Mutating an antibody Fv against a PDS5 homolog

The target was the arthropod sister chromatid cohesion protein PDS5 homolog A-A-like.

Target sequence: MGRGDNLTILYPSGCREITEDLSPDELIRRLKTLAHTLQSMGQDDEAYKEYIPLAMHIADEFFLSYSSRDVQLLIACCIADVLRVYAPDAPYKDPQQVKNLFLFLIRQLGGLKDPKDPAFKRYFYLLENLAYVKSFNMCFELEDSQEMCRHPRALHSGGARHL

Starting heavy and light chains, each numbered sequentially: VH: EVQLVESGGGLVQPDGSLRLSCAVSGYTSGLVTIYNWIRQTPGKGLEWVASVLLDISKAYNPSVKGRITISRDGSKNTFYLQMNSLRAEDTAVYYCAKWLTPLGALKEAVWGQGTLVTVSS VL: DIQLTQSPSSLSASVGDRVTITCRASKSVSFYGVNKLNWYQQKPGRAPKLLIYAASKLQSGVPSRFSGSGSGTDFTLTISSLQPEDFATYYCQQWDSPPYTFGQGTKVEIK

All structures and binding changes were computed rather than measured, and reflect how a predictive model judged each mutant's interface.

The first mutant carried heavy Pro102Arg in CDR-H3, where the proline only grazed target Glu128. Predicted affinity increased greatly, and this mutant became the template. In a shifted pose, the arginine lay against target Tyr132, and both it and heavy Leu103 formed backbone hydrogen bonds with target Glu128. Proline restricts the backbone and lacks an amide hydrogen, so its removal probably freed the loop to make these bonds.

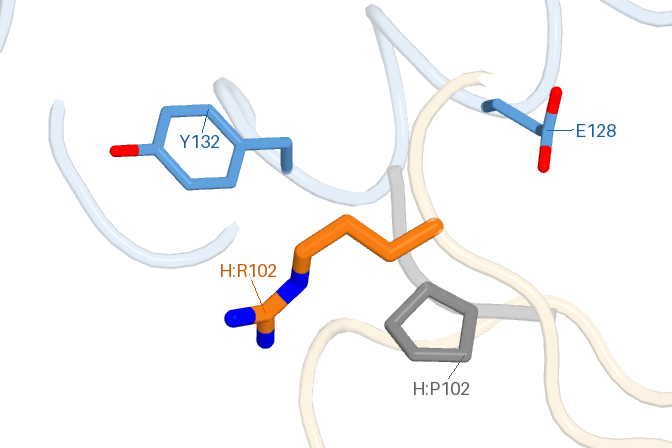
Heavy Pro102Arg, with the old side chain in gray, the new one in orange, and target Glu128 and Tyr132 in blue. Each close-up shows one of several predicted models, with close polar atoms joined by dashes; the text counts only contacts that most of the models share.

Heavy Val32Met lengthened a CDR-H1 side chain that rested on target Phe124, Leu127 and Glu128. Computed binding went down. Methionine touched the same residues, but light Tyr32 lost a backbone hydrogen bond to target Gln39. The compact valine may already have filled the available space.

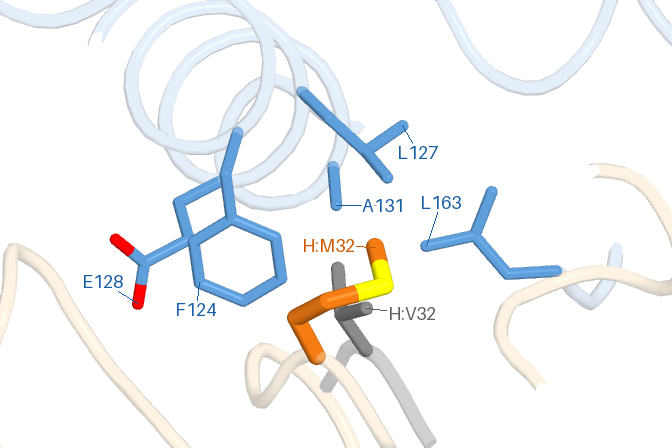
Heavy Val32Met beside target Phe124, Leu127 and Glu128.

In the same loop, heavy Ile34Ser replaced another neighbor of target Phe124. The mutation was predicted to be deleterious. Serine made no lasting target contact, heavy Thr101 came away from Phe124, and heavy Arg102 lost its backbone bond to target Glu128. Isoleucine's nonpolar bulk apparently both covered the aromatic ring and supported CDR-H3.

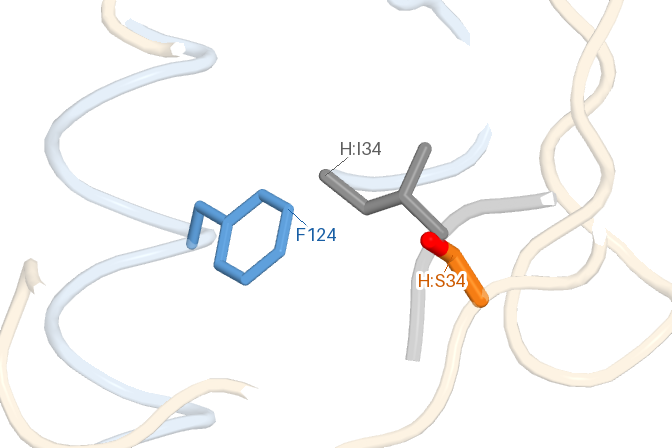
Heavy Ile34Ser with target Phe124.

Heavy Leu54Phe put an aromatic ring into CDR-H2, where leucine had touched target Leu127. It was predicted to be neutral, and the template kept leucine. Phenylalanine met the same partner, suggesting that either hydrophobic side chain sufficed.

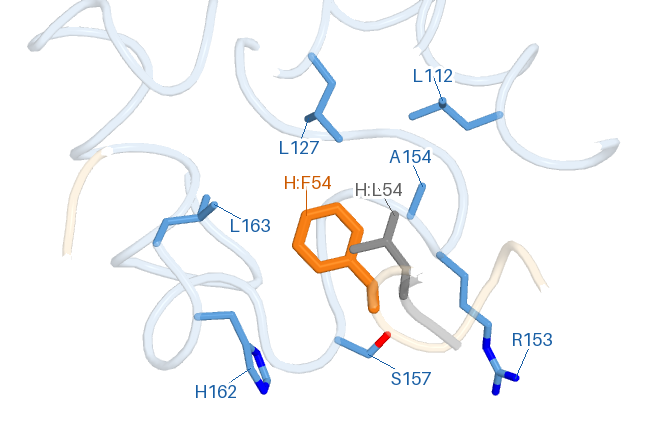
Heavy Leu54Phe among target residues including Leu112, Leu127 and Leu163.

Heavy Arg102Gly removed the CDR-H3 side chain that lay against target Tyr132, at a position whose backbone bonded to target Glu128. Predicted affinity was essentially unchanged, and arginine stayed. Glycine gave up the tyrosine contact but preserved the hydrogen bond. The earlier gain therefore probably owed more to losing proline than to acquiring arginine.

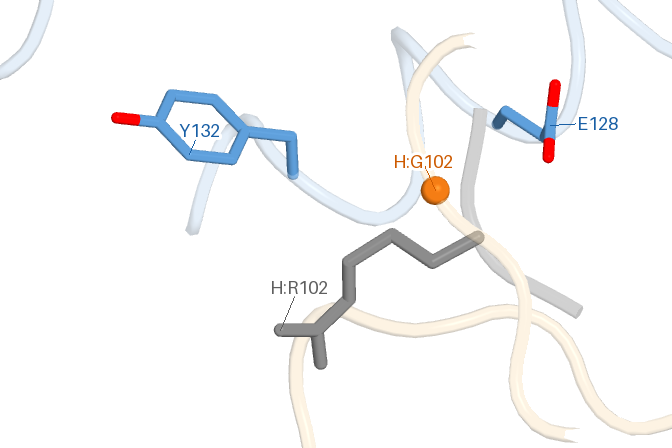
Heavy Arg102Gly with target Glu128 and Tyr132.

Heavy Ile56Arg introduced a charge at a CDR-H2 position that only brushed target Leu112. This mutant came out behind in the prediction. The arginine hydrogen-bonded to the backbone of target Val85, but the pose moved and light Asp96 no longer packed against target Lys121. The new bond may not have repaid the rearrangement.

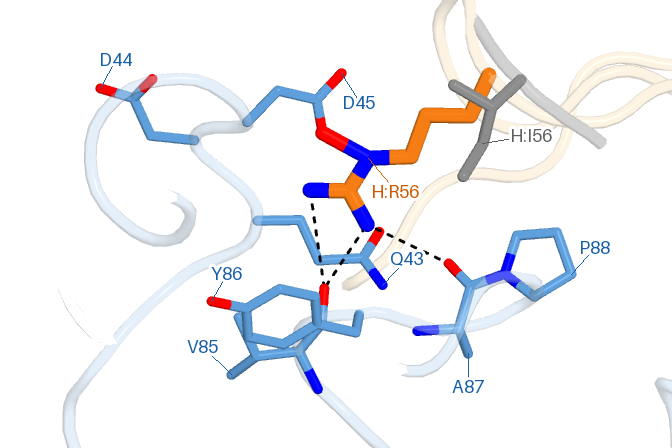
Heavy Ile56Arg near target Asp44, Asp45 and Val85, with the old binder superimposed on the new pose.

Heavy Thr101Arg altered a CDR-H3 residue that both packed against target Phe124 and hydrogen-bonded to target Glu128. Computed binding went down sharply. The complex could not be modelled reliably, so no contacts explained the loss, although arginine may have been too long for the site.

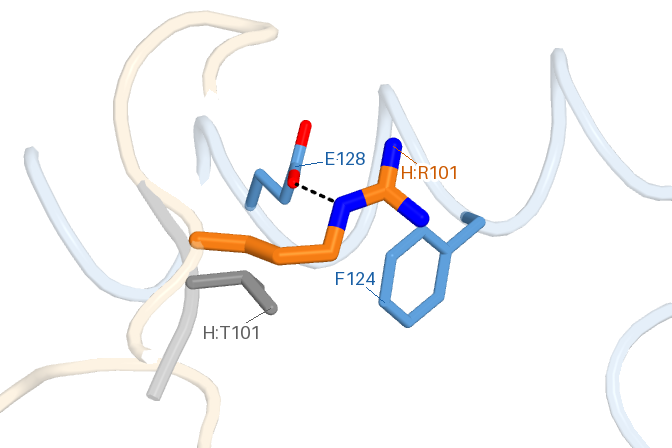
Heavy Thr101Arg with target Phe124 and Glu128.

In CDR-H2, heavy Leu53Arg replaced a side chain nestled among target Leu112, Phe124 and Leu127. It was predicted to be strongly deleterious. Again the mutant's placement was uncertain, but forcing a charge into this nonpolar patch would plausibly strip it of water without compensation.

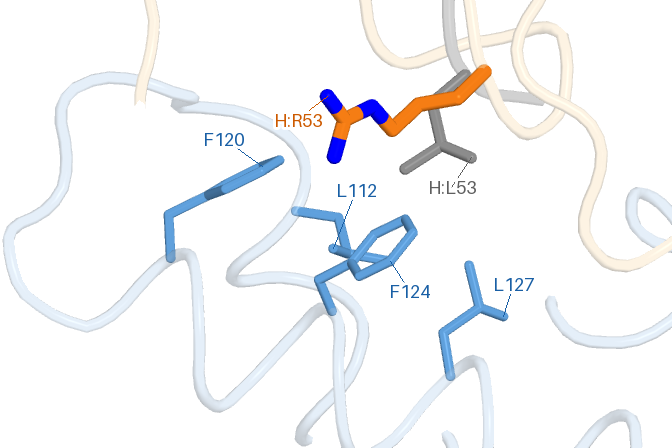
Heavy Leu53Arg superimposed on the template's pose, with target Leu112, Phe120, Phe124 and Leu127.

Heavy Thr101His exchanged the threonine touching target Phe124 and Glu128 for a ring. Predicted affinity decreased. Histidine packed against both residues but lacked threonine's hydrogen bond to Glu128, and heavy Leu103 lost its backbone bond there too. Light Trp95 also parted from target Phe124. Together, the two substitutions suggested that this position suited a small hydrogen-bond donor.

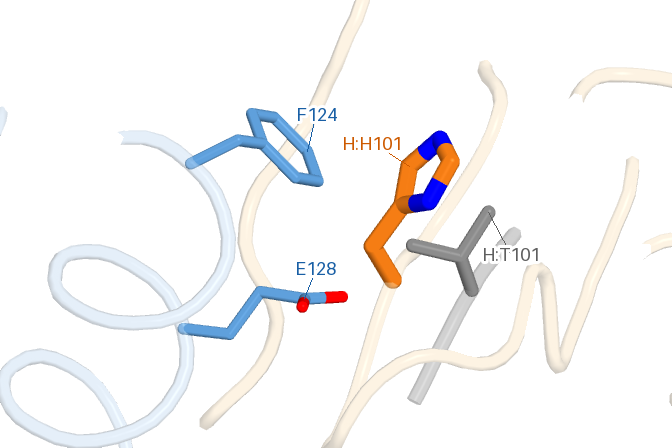
Heavy Thr101His beside target Phe124 and Glu128.

Heavy Ser57Thr added a methyl group to a CDR-H2 residue that hydrogen-bonded to the backbone of target Leu112. The mutant came out ahead in the prediction and became the template. Threonine kept the bond while also packing against target Leu112, Pro115 and Phe120. This added nonpolar contact probably outweighed what was lost as the pose adjusted, including the contact of heavy Ala59 with target Pro115.

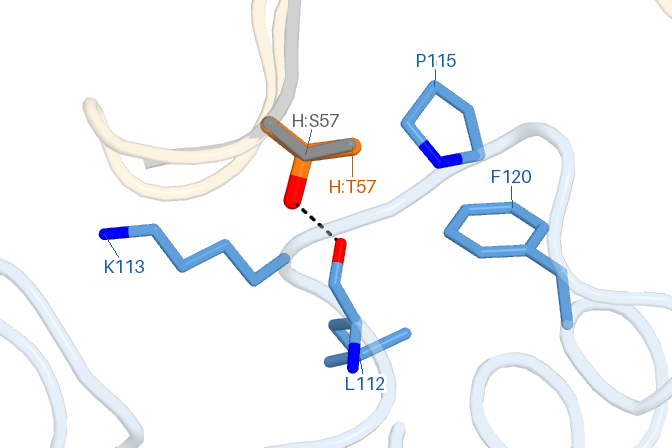
Heavy Ser57Thr with target Leu112, Lys113, Pro115 and Phe120.

Heavy Leu103Val shortened a CDR-H3 residue that touched target Arg84, Tyr125, Glu128 and Asn129. Computed binding held roughly level, and leucine was retained. In a shifted pose, valine packed only against Tyr125 but kept the backbone bond to Glu128. As at heavy position 102, the main chain seemed to matter more than the side chain's reach.

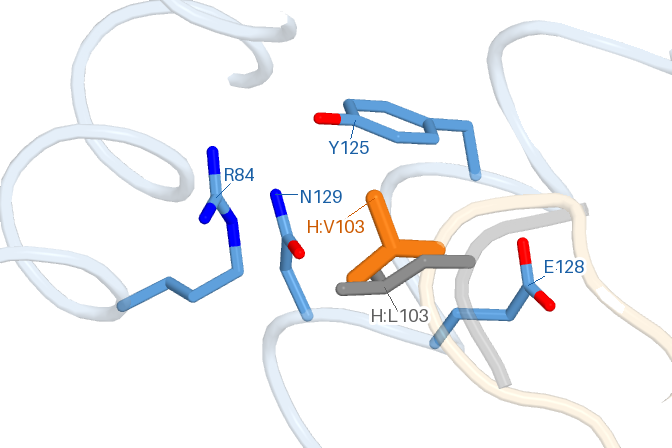
Heavy Leu103Val with target Arg84, Tyr125, Glu128 and Asn129.

Light Phe31His changed a CDR-L1 ring that leaned on target Lys121. The prediction was neutral, so the mutation was not carried forward. Histidine maintained that contact, though the pose moved and heavy Leu103 left target Asn129. Either flat ring could apparently lie along the lysine.

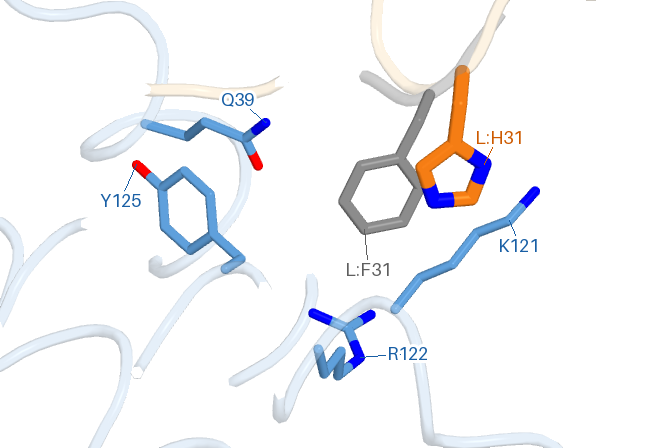
Light Phe31His with target Gln39, Lys121, Arg122 and Tyr125.

The next mutant combined heavy Ser29Phe in CDR-H1, heavy Gly104Leu in CDR-H3 and light Tyr32Thr in CDR-L1. The serine had scarcely reached target Ser135, and the glycine had made a backbone bond to target Glu128. The tyrosine had rested on target His36, Gln39 and Arg122, hydrogen-bonding to Arg122. The combination was predicted to be beneficial, and all three mutations entered the template.

Heavy Phe29 now touched target His162, while heavy Leu104 kept the backbone bond and added packing against target Tyr125. Light Thr32 made backbone hydrogen bonds with target His36 and Gln39, and bonded to Gln39 through its side chain as well. The pose shifted, allowing light Ser97 to hydrogen-bond to target Lys121 but bringing heavy Arg102 near the like charge of target Arg84. New packing and new hydrogen bonds could both have helped, and no single mutation could be credited.

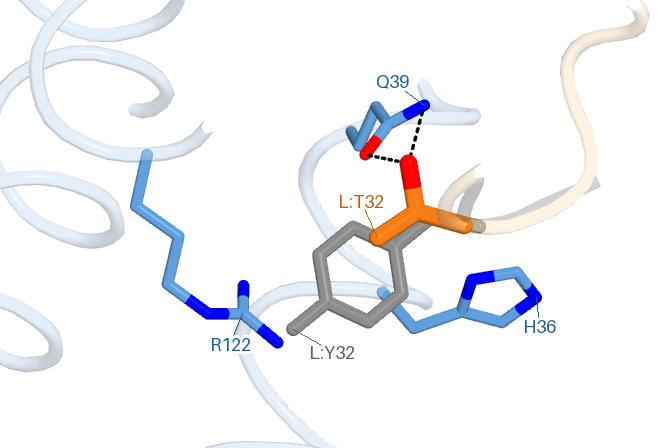
Light Tyr32Thr with target His36, Gln39 and Arg122.

Light Lys36Pro changed a CDR-L1 residue in only marginal contact with target Lys121. Predicted affinity decreased, and the template kept its lysine. Proline made no stable contact, and as the pose changed, light Thr32 lost its backbone bond to target Gln39 and light Ser97 its bond to target Lys121. The rigid ring may have distorted the loop, disturbing residues that did engage the target.

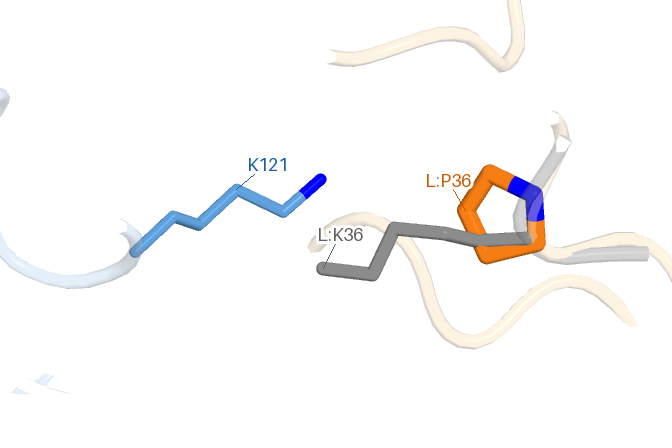
Light Lys36Pro with target Lys121.

The best design overall thus carried heavy Ser29Phe, Ser57Thr, Pro102Arg and Gly104Leu, together with light Tyr32Thr. It came out far ahead of the starting antibody in the prediction, with a confidently modelled interface.

Final sequences: VH: EVQLVESGGGLVQPDGSLRLSCAVSGYTFGLVTIYNWIRQTPGKGLEWVASVLLDITKAYNPSVKGRITISRDGSKNTFYLQMNSLRAEDTAVYYCAKWLTRLLALKEAVWGQGTLVTVSS VL: DIQLTQSPSSLSASVGDRVTITCRASKSVSFTGVNKLNWYQQKPGRAPKLLIYAASKLQSGVPSRFSGSGSGTDFTLTISSLQPEDFATYYCQQWDSPPYTFGQGTKVEIK

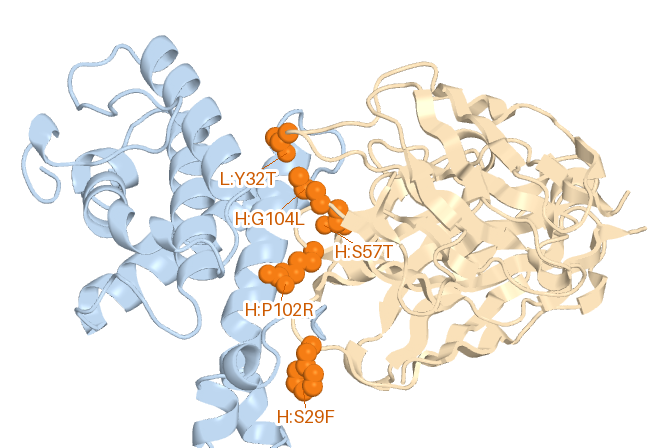
The final complex, with the target in pale blue, the binder in pale orange and the mutated side chains as orange spheres.

Against this target, the predictions favored covering target Phe124 and Leu127 with nonpolar side chains: a compact valine at heavy 32, isoleucine at heavy 34, leucine at heavy 53, and leucine or phenylalanine at heavy 54. Target Glu128 was best served by threonine at heavy 101 and a proline-free backbone at heavy 102 to 104, where side chains could vary. Threonine at heavy 57 usefully joined a hydrogen bond to nonpolar packing. In the light chain, the favored design offered a ring at 31, Thr32 toward target His36 and Gln39, and a salt bridge from Asp96 and a hydrogen bond from Ser97 to target Lys121. The predictions disfavored arginine at heavy 53 or 56, larger residues at heavy 32 or 101, serine at heavy 34, and proline at heavy 102 or light 36.